# Redesigning a minibinder against a GatB/YqeY domain protein

The target was a bacterial GatB/YqeY domain-containing protein.

Target sequence: MSLKAQLMDDMKAAMKAKEDGKQKLAVIRMVRSAIRQTEIDGQKELDDNDIIALISKEVKMRKDSIDEFKKGGREDLVAQTEAEIAVLMPYLPEQLSEEEVRALVKEAIAVTNATTPKDMGKVMGQLMPKVKGRADGKMVNTIVKELLG

Starting binder sequence: PEWLAEILEEFDEAIAKFLRKLRENPDDDDREEAFEMFMDDMQDLTSKFMLYYKRDQRERRRRRQQ

All structures and outcomes were computed rather than measured, with each substitution judged by how a structure prediction model rated the interface.

1. The first round paired Asp40Trp with Leu51Arg, both in the binder's second helix, and the variant scored below the starting design. Neither sequence could be placed reliably on the target, so no contacts explained the difference. The starting sequence remained the working design.

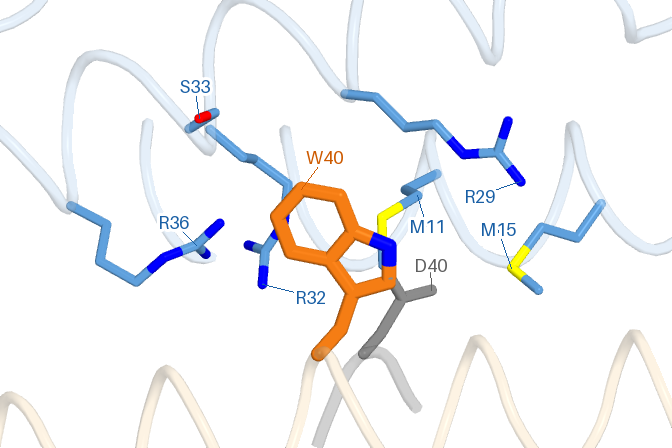
Asp40Trp, with the old side chain gray, the new one orange, and target Met11, Met15, Arg29, Arg32, Ser33 and Arg36 blue. Throughout, dashed lines are the polar contacts of just the one model drawn; some don't hold up in repeat predictions, and the text doesn't count them.

2. Glu33Leu, Asp40Ala and Arg55Met were made together in helix 2, and predicted binding was stronger. The binder now took up a defined position: Leu33 lay against target Met15 and Lys16, Ala40 grazed target Met8, Met11, Met15 and Arg32, and Met55 rested on target Gln43. Removing two carboxylates beside a methionine-rich patch plausibly helped, although no single substitution could be credited. All three entered the working design.

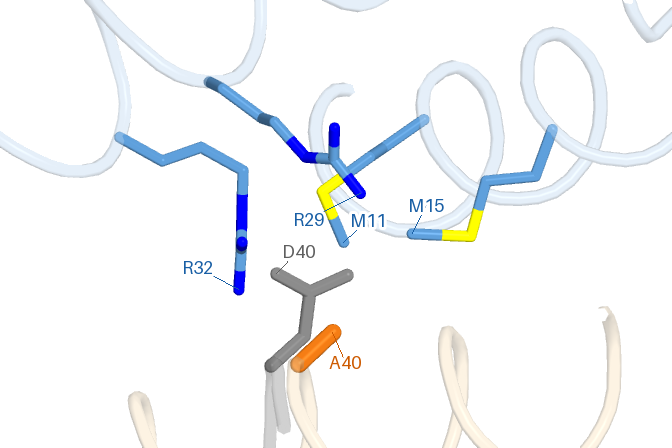
Asp40Ala, with target Met11, Met15, Arg29 and Arg32.

3. With Ser47Ala in helix 2, the binder was predicted to bind more tightly. Serine had both packed against target Arg36 and hydrogen-bonded to it, whereas alanine kept only the packing. Binder Leu51 and Tyr52 also lost contact with target Glu45. These losses did not explain the gain, which may have reflected alanine's greater preference for a helix. Ala47 was kept.

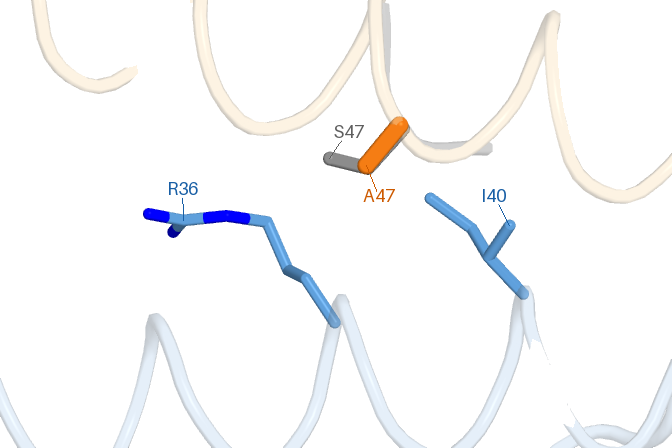
Ser47Ala, with target Arg36 and Ile40.

4. Ala40Pro, within helix 2, made predicted binding far weaker. Proline retained alanine's contact with target Met11 and added Met15. Binder Met37, Asp41 and Leu51 gained contacts with target Lys16, Lys12 and Glu45, respectively, while binder Glu36 lost its packing against target Met15. Proline lacks the amide hydrogen needed for helical hydrogen bonding, so backbone strain probably outweighed the additions. Alanine stayed.

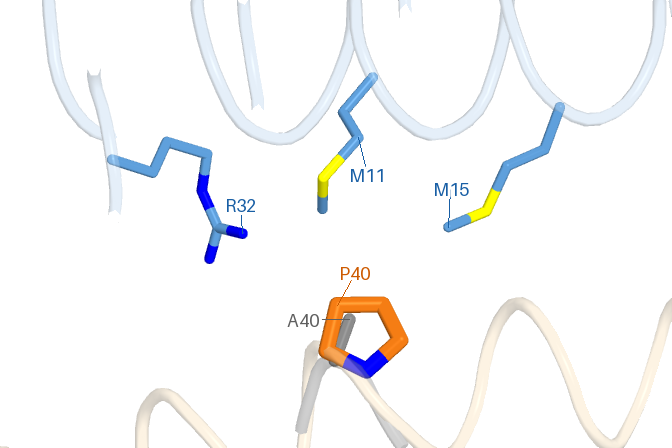
Ala40Pro, with target Met11, Met15 and Arg32.

5. Gln57Arg, late in helix 2, scored above the working design. Neither side chain made a persistent contact with the target, but binder Leu51 and Tyr52 returned to target Glu45. The benefit therefore appeared indirect, perhaps through the seating of this end of the helix. Arg57 was carried forward.

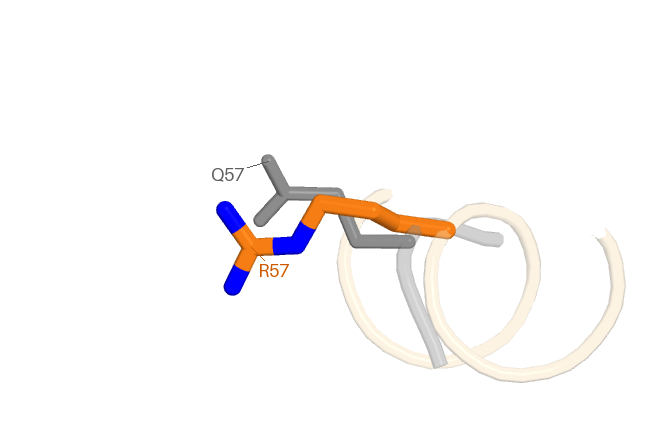
Gln57Arg, with no target residue near enough to draw.

6. After Met55Ser in helix 2, the binder was predicted to bind much more weakly. Methionine had leaned on target Gln43, whereas with serine the complex no longer had a reliable arrangement. A short polar side chain apparently could not replace that long nonpolar surface, and Met55 was retained.

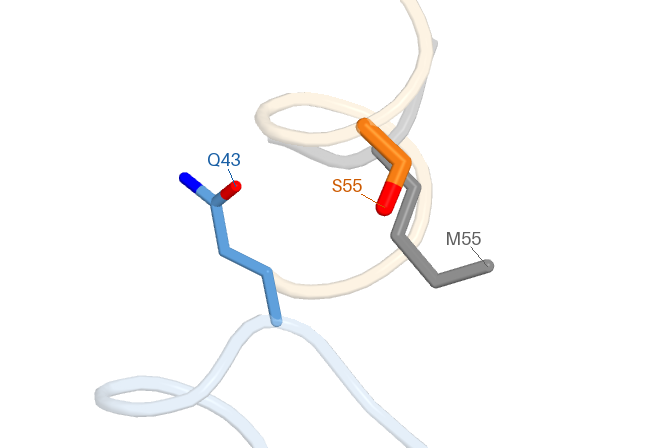
Met55Ser, with target Gln43.

7. Asp44Glu lengthened an acidic side chain in helix 2, and predicted binding was weaker. Aspartate had formed salt bridges with both target Arg32 and Arg36; glutamate held only Arg32 and lay against target Met8. Binder Asp41 gained a bridge to target Lys12, but binder Glu36 and Tyr52 lost their packing against target Met15 and Glu45, respectively. The shorter acid seemed better placed to engage both arginines, and it stayed.

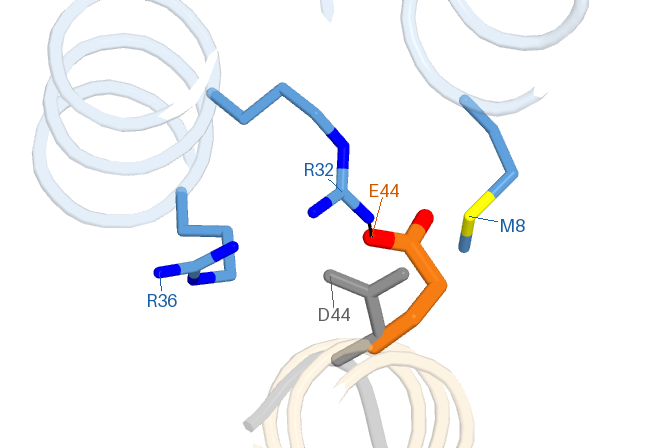
Asp44Glu, with target Met8, Arg32 and Arg36.

8. Gln43Asp, at the neighboring binder position, scored below the working design and was discarded. Both residues only brushed target Arg36, so the new charge earned no salt bridge. The contacts offered no clear cause, though aspartate's short reach and low helix propensity may have mattered.

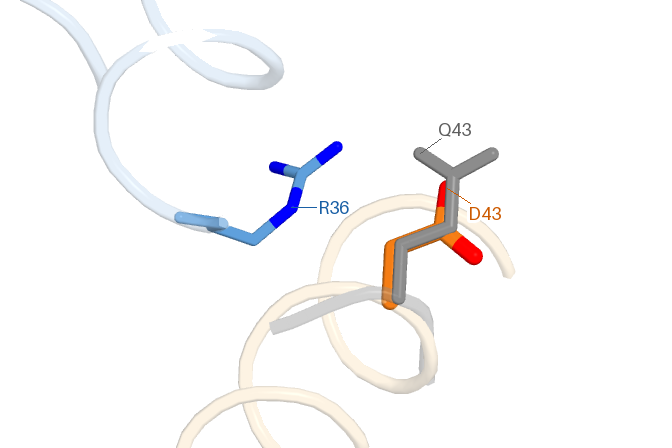
Binder Gln43Asp, with target Arg36.

9. Asp29Pro, near the start of helix 2, weakened predicted binding. Aspartate had made glancing contact with target Lys18, and proline made no lasting contact at all. Losing a negative charge near that lysine was a possible cause. The working design kept Asp29.

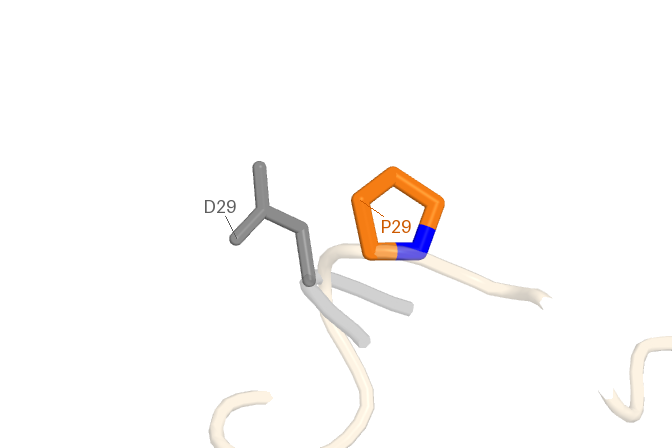
Asp29Pro, with the old binder overlaid on the new pose and no target residue near enough to draw.

10. Arg58Ser, late in helix 2, left predicted binding about the same. Arginine had hydrogen-bonded to both the side chain and the backbone of target Gln43. Serine still bonded to that residue but lost the backbone interaction, which therefore seemed dispensable. The substitution was not adopted.

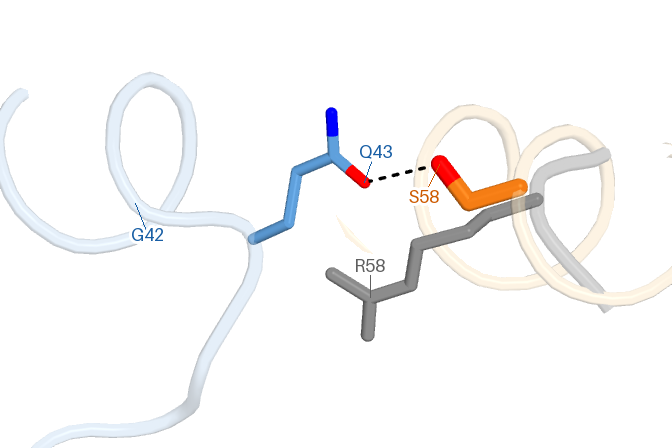
Arg58Ser, with target Gly42 and Gln43.

11. Glu36Lys reversed a charge in helix 2, and the variant was predicted to bind more weakly. Glutamate had packed against target Met15 and formed a salt bridge with target Arg29. Lysine lost the bridge and only skimmed Met15. A positive charge presumably suited the neighborhood of that arginine poorly, and Glu36 remained.

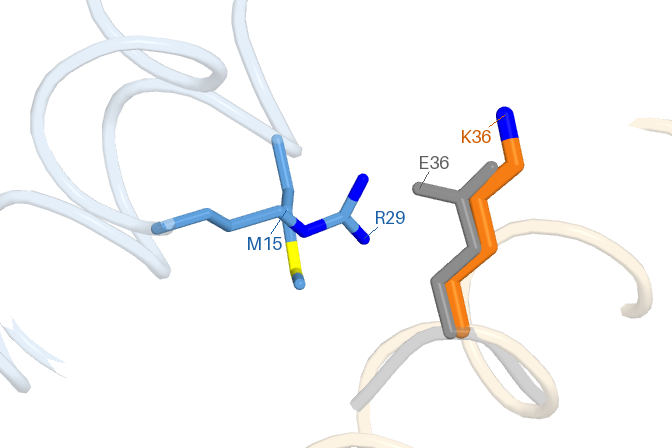
Glu36Lys, with target Met15 and Arg29.

12. With Asp41Ile in helix 2, predicted binding was stronger. Isoleucine, like aspartate, made only marginal contact with target Met8. Elsewhere, binder Asp29 settled against target Lys18, binder Met37 met target Met15, and binder Lys17 no longer sat close to the like-charged target Lys12. A better overall seating of the binder may have accounted for the gain. Ile41 joined the working design.

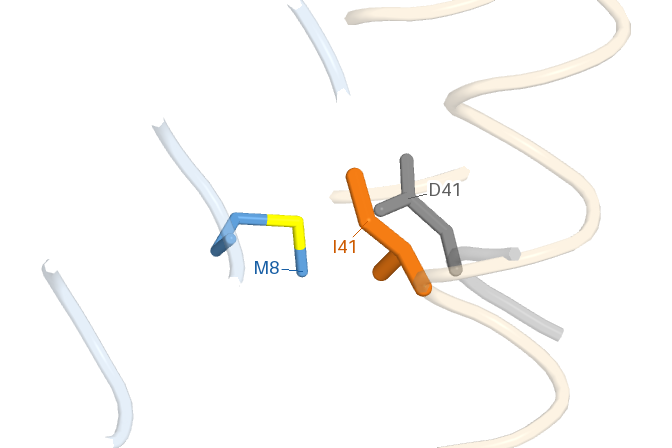
Asp41Ile, with target Met8.

13. This round combined Pro26Asp, in a loop, with Met50Ile, in helix 2, and the pair scored above the working design. Position 26 had no consistent target contact before or after, while both residues at position 50 rested on target Ile40. The more rigid isoleucine may have fitted that nonpolar partner better, or the loop may have benefited, but the contacts did not settle the matter. Both were kept.

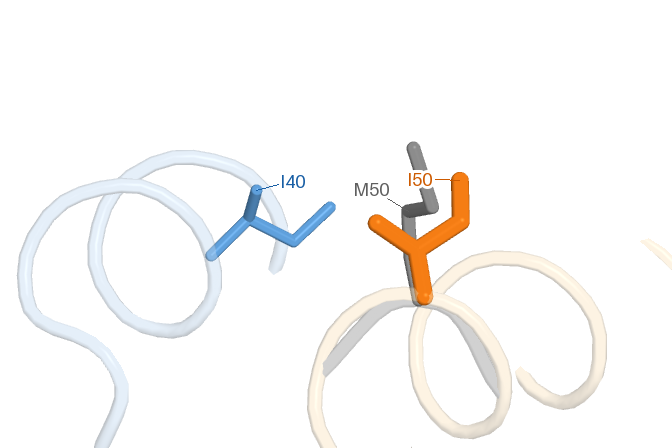
Met50Ile, with target Ile40.

14. Ile7Val, in helix 1, scored about level with the working design. Neither residue steadily engaged the target, consistent with the small effect of removing one carbon. Ile7 was left in place.

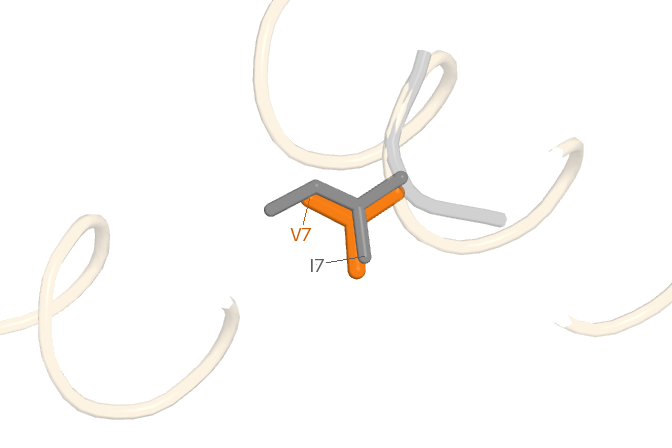
Ile7Val, with no target residue near enough to draw.

15. Glu36Gly and Gln43Glu, both in helix 2, together left predicted binding essentially unchanged. Glycine gave up the salt bridge to target Arg29 and most of the contact with target Met15. Glu43, longer than the aspartate of round 8, formed a bridge to target Arg36, which glutamine had only grazed. Loss and gain may have cancelled, though neither substitution was tested alone. Neither was carried forward.

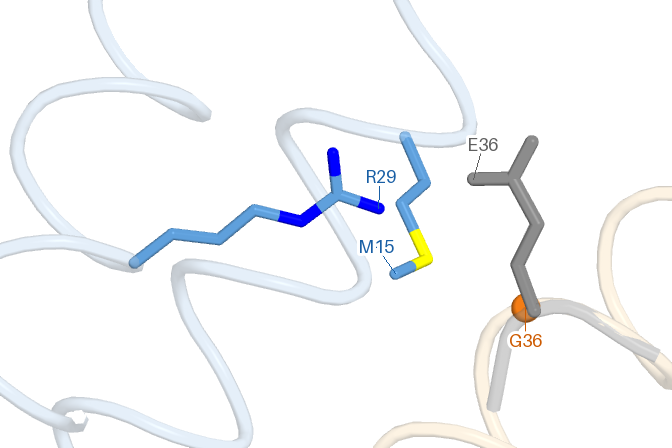
Glu36Gly, with target Met15 and Arg29.

16. Met55Tyr, in helix 2, scored far below the working design and was rejected. Tyrosine scarcely touched target Gln43, against which methionine had packed. Together with round 6, this suggested that the site needed a flexible nonpolar chain, for which a bulky aromatic ring was no substitute.

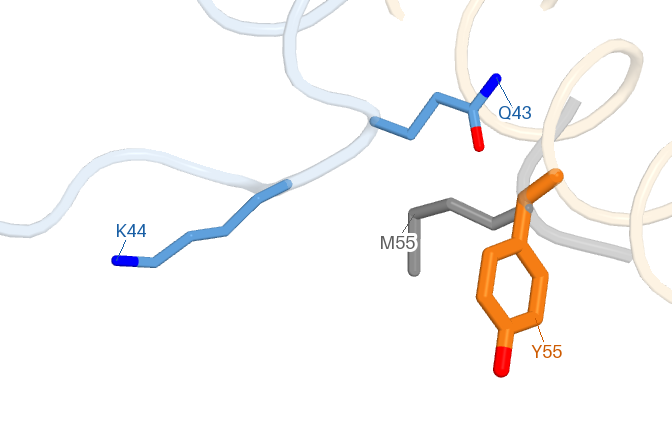
Met55Tyr, with target Gln43 and Lys44.

The best design was the one reached in round 13, carrying Pro26Asp, Glu33Leu, Asp40Ala, Asp41Ile, Ser47Ala, Met50Ile, Arg55Met and Gln57Arg. Its interface was modelled with confidence, and its predicted binding was far stronger than that of the starting design.

Final binder sequence: PEWLAEILEEFDEAIAKFLRKLRENDDDDDRELAFEMFMAIMQDLTAKFILYYKMDRRERRRRRQQ

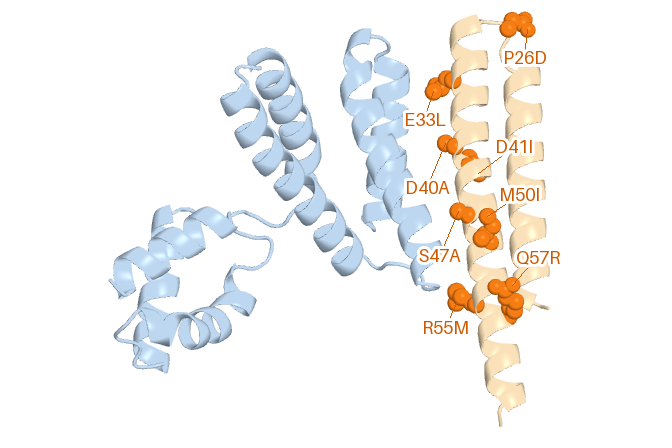
The final complex, with the target pale blue, the binder pale orange and the side chains that differ from the start as orange spheres.

Against this target, the predictions favored an interface carried by binder helix 2. Early in that helix, they favored nonpolar Leu33 and Met37 and a small Ala40 against the patch formed by target Met8, Met11 and Met15, with isoleucine preferred to aspartate at binder position 41. Acidic binder residues met the surrounding positive charges: Asp29 paired with target Lys18, Glu36 with target Arg29, and the short Asp44 with both target Arg32 and Arg36.

Farther along, the favored design placed Ala47 against target Arg36, Ile50 against target Ile40, and the long, flexible Met55 against target Gln43. Binder Leu51, Tyr52, Lys54 and Arg58 completed the contacts with the target's Glu39 to Glu45 stretch. The predictions most strongly disfavored proline at binder position 40 and serine or tyrosine at 55. They also weighed against proline at 29, lysine at 36, aspartate at 43 and glutamate at 44.